The binder covers the N-terminal stretch of an acyltransferase from Alphaproteobacteria, a surface of short strands and loops with exposed backbone, a hydrophobic patch and several acidic side chains. Every structure and binding effect described here comes from computation, not experiment.

Target sequence: MLNEFVHIWGGGGVEIGTDTLIAAHVVITSVTHDVNGLSENRLYRDTIIRQPVLIGSNVWVGSNAVILPGVTIGDGSVIAAGAVVTRDVAPRTLVAGVPARFVRTLGASRTLPSDTCSCR

Starting binder, a 72-residue minibinder: RIRIRPINPDDADDPYAPTQITVSGPNGPSRRDIATGMMFARSLAMMMRQAGRPARIEVEIDDDGNLIIRVQ

Structure prediction before any mutation:
Amino acid sequence: MLNEFVHIWGGGGVEIGTDTLIAAHVVITSVTHDVNGLSENRLYRDTIIRQPVLIGSNVWVGSNAVILPGVTIGDGSVIAAGAVVTRDVAPRTLVAGVPARFVRTLGASRTLPSDTCSCR
Amino acid sequence: RIRIRPINPDDADDPYAPTQITVSGPNGPSRRDIATGMMFARSLAMMMRQAGRPARIEVEIDDDGNLIIRVQ
Repeated sequence: MLNEFVHIWGGGGVEIGTDTLIAAHVVITSVTHDVNGLSENRLYRDTIIRQPVLIGSNVWVGSNAVILPGVTIGDGSVIAAGAVVTRDVAPRTLVAGVPARFVRTLGASRTLPSDTCSCR
Repeated sequence: RIRIRPINPDDADDPYAPTQITVSGPNGPSRRDIATGMMFARSLAMMMRQAGRPARIEVEIDDDGNLIIRVQ
């Protein structure tokens, strides 16, 4: 059995639905810091922000993806390898890139298992 | 379902804090979710050891049939 290296910072909470596939080298963090800390005369280390990450069921998170605090990923979605997800992802949606952006809706057609084949 | 939280909530800013992973489901934890939860536990333990901390993975079943994985 191969070990996958996944980095999780669960300080703000992380929930992952059933049948979700997390590939190698994914980073999930529910803790961040306030970039505006200097305007309040604070050290960044003292500006901890906790925001849960909620990943739905039957999601595929590709290798080397990063999921940031406060993100909700809807059921059936795909996070392309290497994507940095900074905003919520609707269900059944493929996102990619840095920052991750909408690519397309998934599951556009229903195909029934049947005895009909590509017969002429 | 997999839920990941530090055992002590006051350790939220420590990425290597003792951590509990709970694996649950309507008919008990599924085999796939158990494997995913164990992968998270092994990854965390490895990072803790690389940082020079002891790390042990302990598992149990709670009264509701959930798999409880503790890394500490």

The binder's first strand pairs with the backbone of target Val14 and Ile16, while its Arg1 and Arg3 form salt bridges with target Glu15. The following loop reaches target Trp9, Ile48 and Arg50. The binder's helix runs from target Asp19 across the hydrophobic patch to target Phe5 and His7. A script picks the changes, and each mutant is built on and compared with the best design so far, called the parent. Changed residues are always the binder's.

Changing Asp33 to Glu makes the modelled interaction weaker. In the parent, this helix residue rests on target Thr18 and hydrogen bonds to the backbone of target Asp19, despite their like charges. The mutant has no reliable pose, so poor fit of the longer side chain is only a guess.

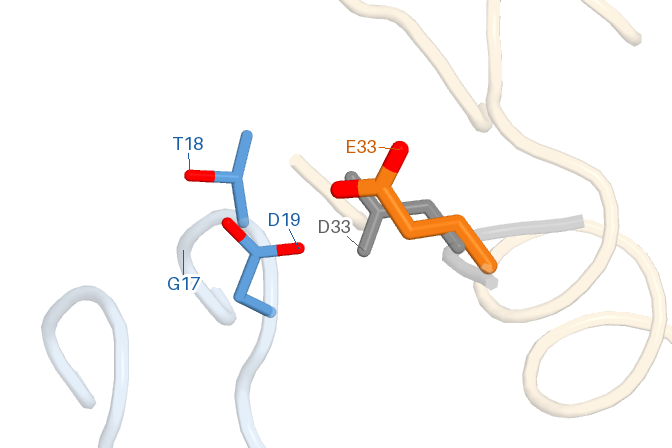
Asp33 to Glu near target Thr18 and Asp19, with the old side chain gray, the new one orange and target residues blue. The close-ups each come from a single predicted structure, whose polar contacts are dashed; some don't hold up in repeat predictions, and the text doesn't count them.

With Arg32 to Met, also in the helix, computed binding goes down. Methionine lies against target Asp19, Thr20 and Leu21 but cannot keep arginine's salt bridge to Asp19. The wider packing apparently fails to replace the charge pair.

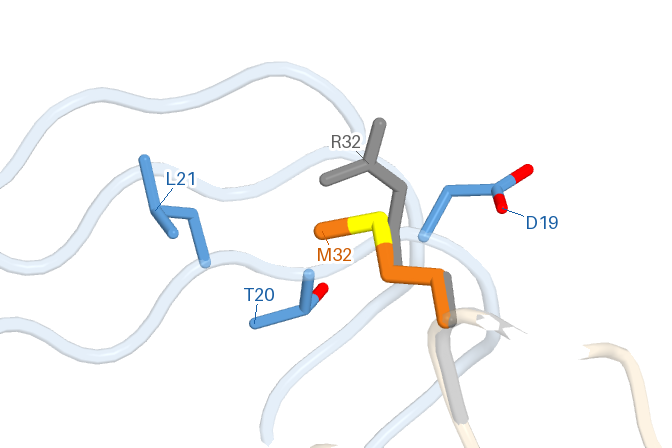
Arg32 to Met beside target Asp19, Thr20 and Leu21.

A mutant combining Met39 to His and Phe40 to Arg scores far below the parent. Met39 normally touches target Glu4 and Val6, and Phe40 covers target Val6, Ile8, Ile16 and Ile22. No dependable pose emerges, but polar and charged groups plausibly suit this greasy patch poorly.

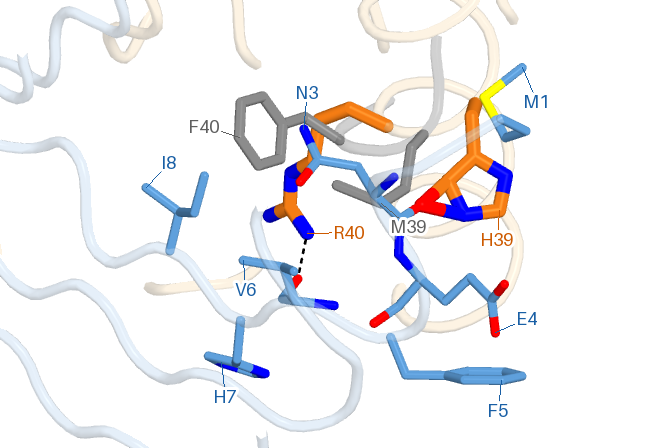
Met39 to His and Phe40 to Arg, with target residues including Glu4, Val6 and Ile8.

Predicted binding is much weaker for Asp33 to Ser with Met39 to Ile. Serine shortens the side chain facing target Thr18, and isoleucine puts a branched residue by target Val6. The placement is again uncertain, and neither change can be singled out.

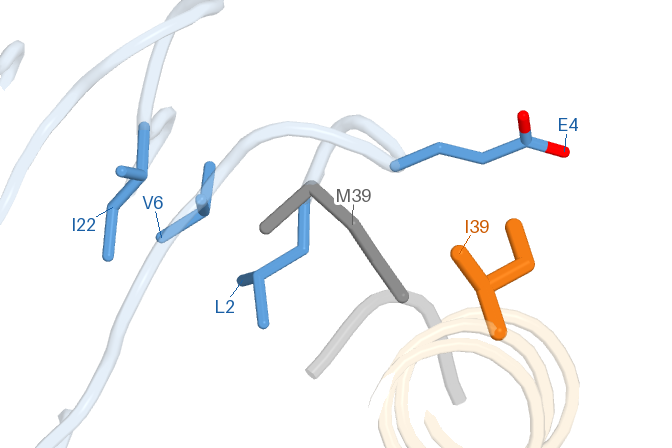
Met39 to Ile near target Leu2, Glu4, Val6 and Ile22.

Pairing Asp33 to Glu with Phe40 to Leu lowers computed binding. Glu33 stays against target Thr18 but lacks the hydrogen bond to target Asp19. The smaller Leu40 keeps target Val6 and Ile8 and lets go of Ile16 and Ile22. Glu33 is unfavorable alone, so leucine need not be the cause.

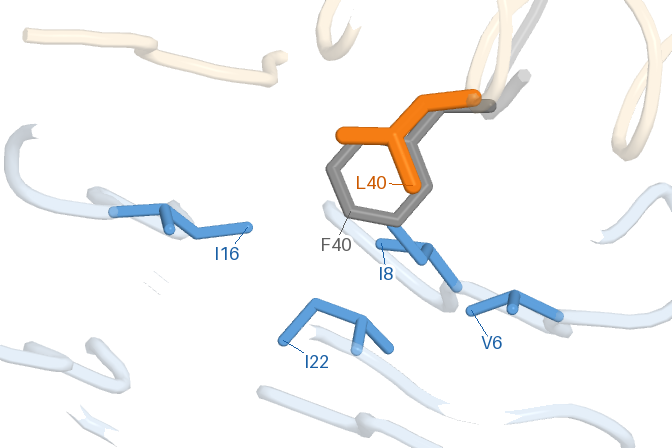
Phe40 to Leu among target Val6, Ile8, Ile16 and Ile22.

When Pro15 changes to Gln in the loop, the modelled interaction gets stronger. Glutamine packs against target Trp9 as proline does, and its amide adds a hydrogen bond to target His7. Binder Ala12 also gains a backbone hydrogen bond to target Trp9, suggesting a better seated loop. This mutant becomes the parent.

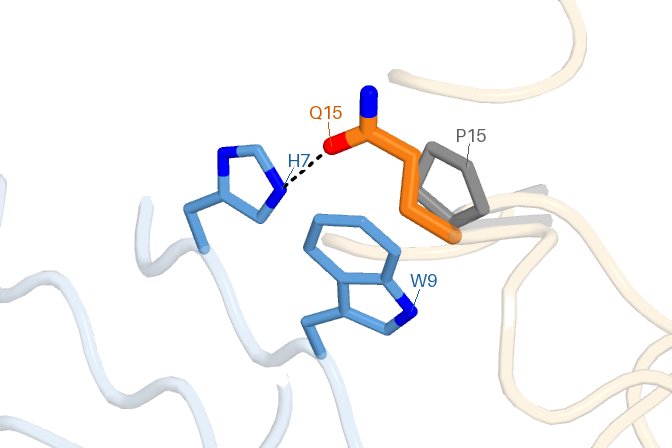
Pro15 to Gln beside target His7 and Trp9.

Gln15 to Phe together with Arg32 to Lys sends computed binding sharply down. Phenylalanine has no amide to offer target His7, and lysine keeps the charge facing target Asp19 with less reach. Without a trustworthy pose, these remain possible explanations only.

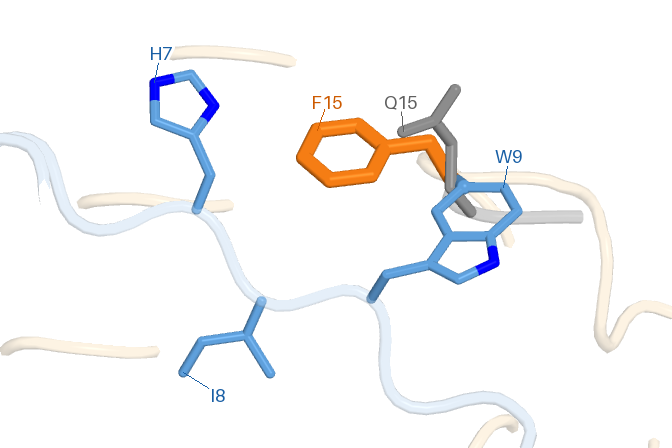
Gln15 to Phe near target His7, Ile8 and Trp9.

The mutant with Ile2 to Leu and Gln15 to Val scores well below the parent. Leu2 preserves the strand's backbone bond to target Ile16. Val15 still touches target Trp9 but cannot bond to target His7. The hydrogen bonds from binder Ala12 to target Trp9 and binder Asp33 to target Asp19 also disappear, so the disturbance seems to spread.

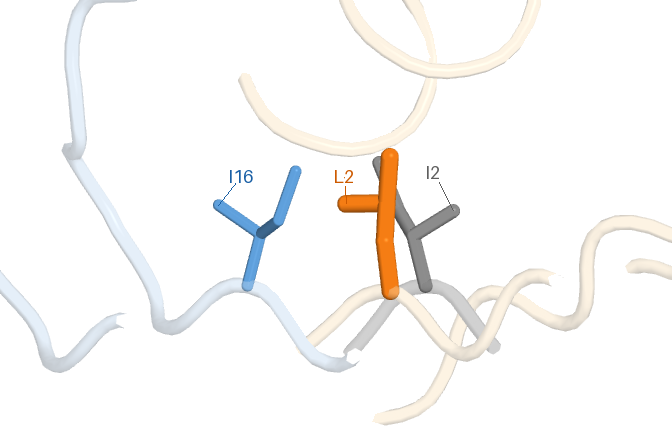
Ile2 to Leu next to target Ile16.

For Arg32 to Lys plus Asp33 to Glu, predicted binding is far weaker. Lys32 makes no lasting contact, and Glu33 only leans on target Thr18. Both the salt bridge and the hydrogen bond to target Asp19 are gone although the charges are unchanged, which suggests that side-chain geometry matters here.

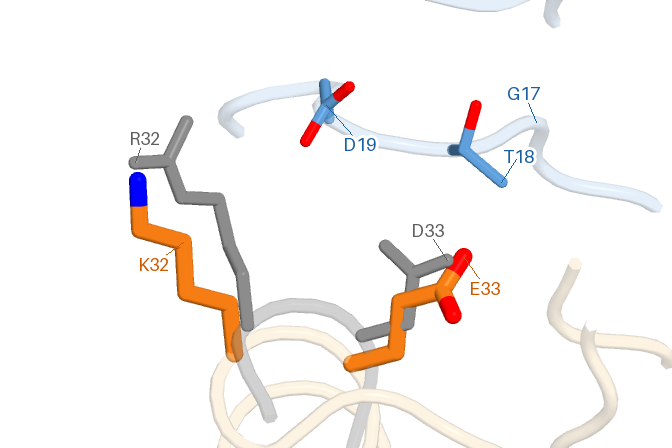
Arg32 to Lys and Asp33 to Glu by target Gly17, Thr18 and Asp19.

Computed binding falls steeply with Asp14 to Ser and Ser43 to Asn. Loop position 14 loses its faint contact with target Trp9. In the helix, Ser43 bonds to the backbone of target Val6, whereas the bulkier Asn43 shifts to target Asn3 and Glu4. The hydrogen bonds of binder Ala12 and Asp33 are lost too, perhaps because the binder sits differently.

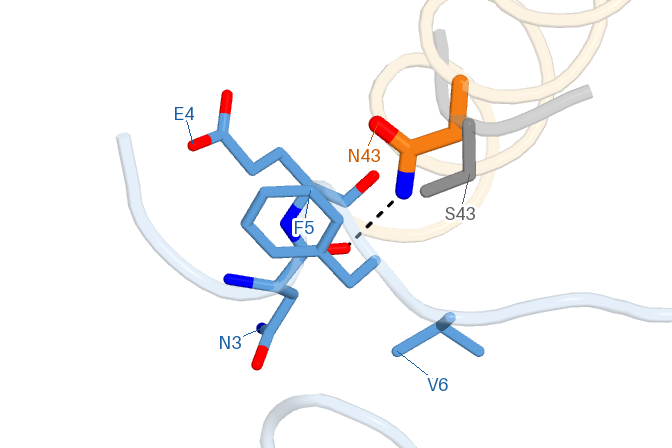
Ser43 to Asn alongside target Asn3, Glu4, Phe5 and Val6.

Pro6 to Glu and Gln15 to Met together leave the modelled interaction much weaker. Glu6, in the first strand, touches target Gly10 as well as Gly11, while Met15 keeps target Trp9 but drops the bond to His7. Binder Arg5 leaves target Gly13, and binder Ala12 loses its hold on target Trp9 and Gly11. Proline's rigidity may help position this stretch.

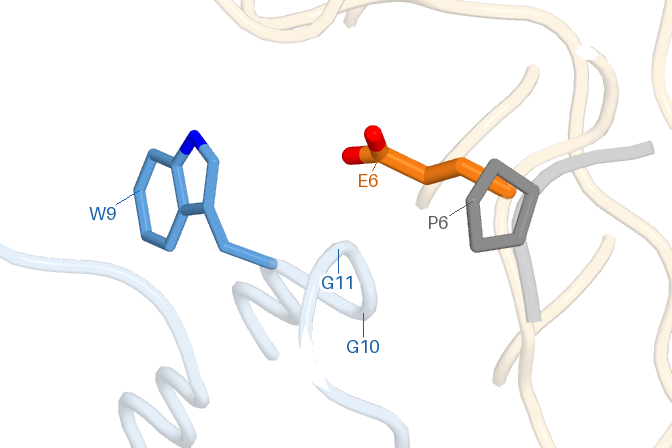
Pro6 to Glu near target Trp9, Gly10 and Gly11.

A mutant carrying Arg1 to Pro and Val59 to Pro scores above the parent. Pro1 gives up the salt bridge with target Glu15 and merely brushes target Ile16, Gly17 and Thr18. Position 59, in the third strand, has no stable target contact either way. Binder Asp33 gains a hydrogen bond to target Thr18, which may help, though the contacts do not show which proline matters. Both changes are carried forward.

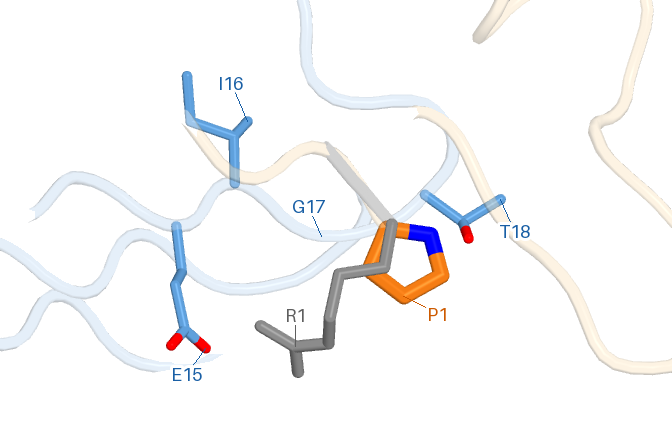
Arg1 to Pro by target Glu15, Ile16, Gly17 and Thr18.

Predicted binding is essentially unchanged by Gln15 to Pro with Phe40 to Leu, and the parent stays. Pro15 keeps target Trp9 without the His7 bond, and Leu40 covers only target Val6 and Ile8. Leucine might be offsetting the loss of glutamine. Either way, a missing His7 bond seems insufficient to explain the steep drops with other residues at position 15.

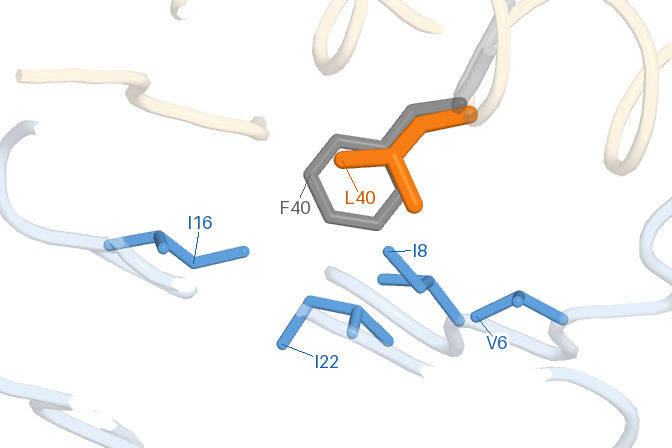
Phe40 to Leu facing target Val6, Ile8, Ile16 and Ile22.

Asp14 to Met brings computed binding down. Methionine loses aspartate's glancing contact with target Trp9. Binder Tyr16 now packs against that tryptophan, but binder Ala12 loses its backbone bond to it, and binder Ser43 no longer packs against target Val6. Asp14 probably matters through the loop's shape.

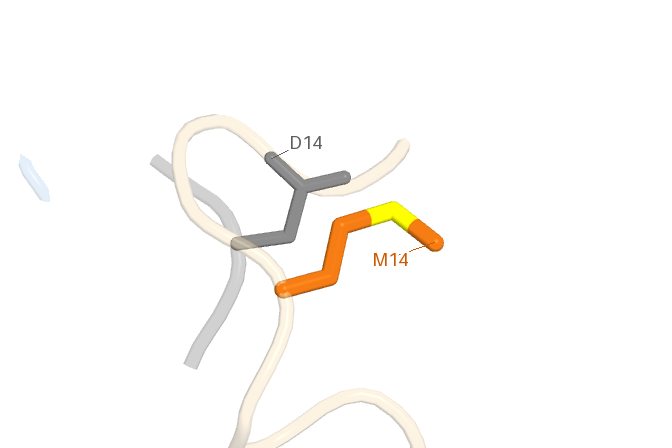
Asp14 to Met, with no target residue close enough to be drawn.

With Asp10 to Asn and Phe40 to Leu, predicted binding is stronger, and this mutant takes over as parent. Loop position 10 has no persistent target contact before or after, and Leu40 again keeps target Val6 and Ile8 while releasing Ile16 and Ile22. The contacts do not explain the gain. Removing a negative charge might suit this acidic surface, but neither change is tested alone.

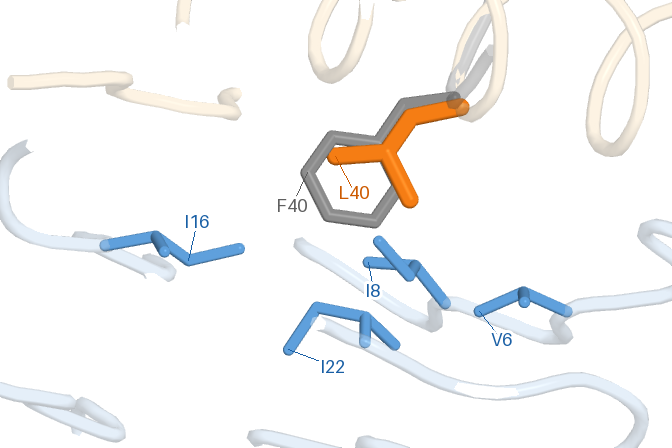
Phe40 to Leu with target Val6, Ile8, Ile16 and Ile22 around it.

Thr19 to His with Glu60 to Arg scores about level with the parent, which is kept. His19, in the second strand, adds a hydrogen bond to the backbone of target Gly10, while position 60 in the third strand stays out of contact. Binder Ser43 loses a bond to the backbone of target Glu4, so gain and loss may cancel.

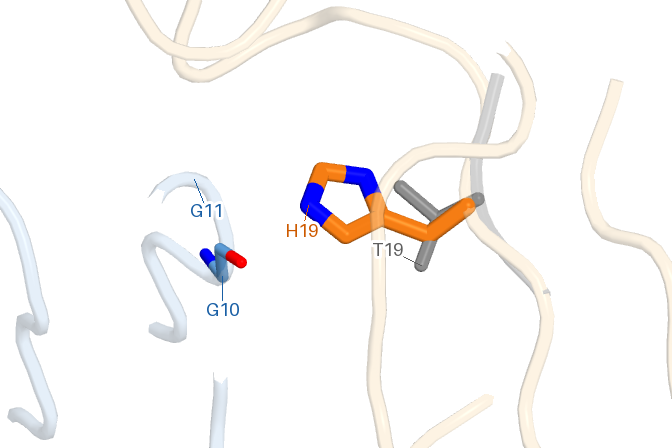
Thr19 to His near target Gly10 and Gly11.

The modelled interaction gets far weaker with Arg5 to Leu and Pro6 to Gly, both in the first strand. Arg5 packs on target Gly13, bonds to the backbone of target Val14 and pairs with target Glu15. Leu5 cannot supply those polar contacts, and both new residues only graze the target's glycine loop. Binder Ala12 loses target Trp9, Gly11 and Arg50. New packing from binder Leu44 and Met47 around target Ile8 apparently does not compensate.

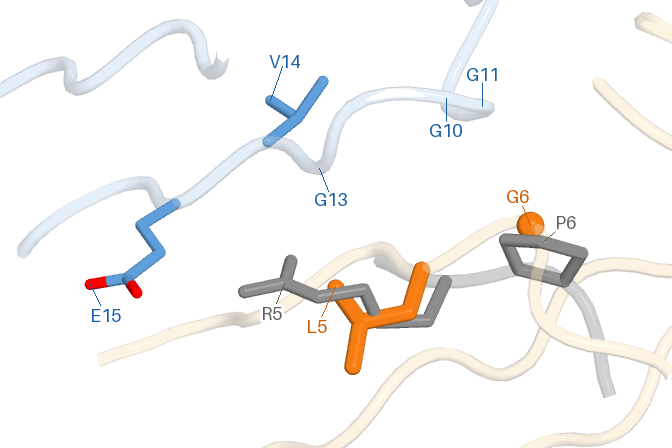
Arg5 to Leu and Pro6 to Gly along target Gly10, Gly11, Gly13, Val14 and Glu15.

The best design overall carries Arg1 to Pro, Asp10 to Asn, Pro15 to Gln, Phe40 to Leu and Val59 to Pro. Its predicted binding is far stronger than the starting binder's, and its interface is modelled with confidence.

Final binder: PIRIRPINPNDADDQYAPTQITVSGPNGPSRRDIATGMMLARSLAMMMRQAGRPARIEPEIDDDGNLIIRVQ

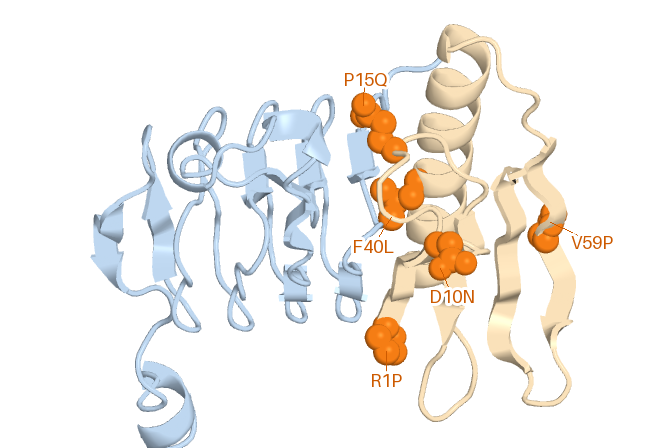
The whole final complex, with the target pale blue, the binder pale orange and side chains that differ from the start as orange spheres.

On this target, the predictions favor a binder strand that pairs through Ile2 and Ile4 with target Ile16 and Val14, places Arg3 and Arg5 by target Glu15, and keeps Pro6 against target Gly11. Position 1 needs no charge. In the binder's loop, they favor Asp14, a backbone bond from Ala12 to target Trp9, and Gln15 reaching target His7.

Along the binder's helix, they favor Arg32 and the short Asp33 at target Thr18 and Asp19, and a small Ser43 against the target backbone. Hydrophobic residues at 39, 40, 46 and 47 cover the region around target Phe5, Val6 and Ile8, with leucine sufficient at 40.

The predictions argue against methionine at 14 or 32 and glutamate at 33. With less certainty, because these changes come in pairs, they also discourage lysine at 32, polar groups on the hydrophobic patch, a larger residue at 43, Phe, Val or Met at 15, and replacing Arg5 or Pro6.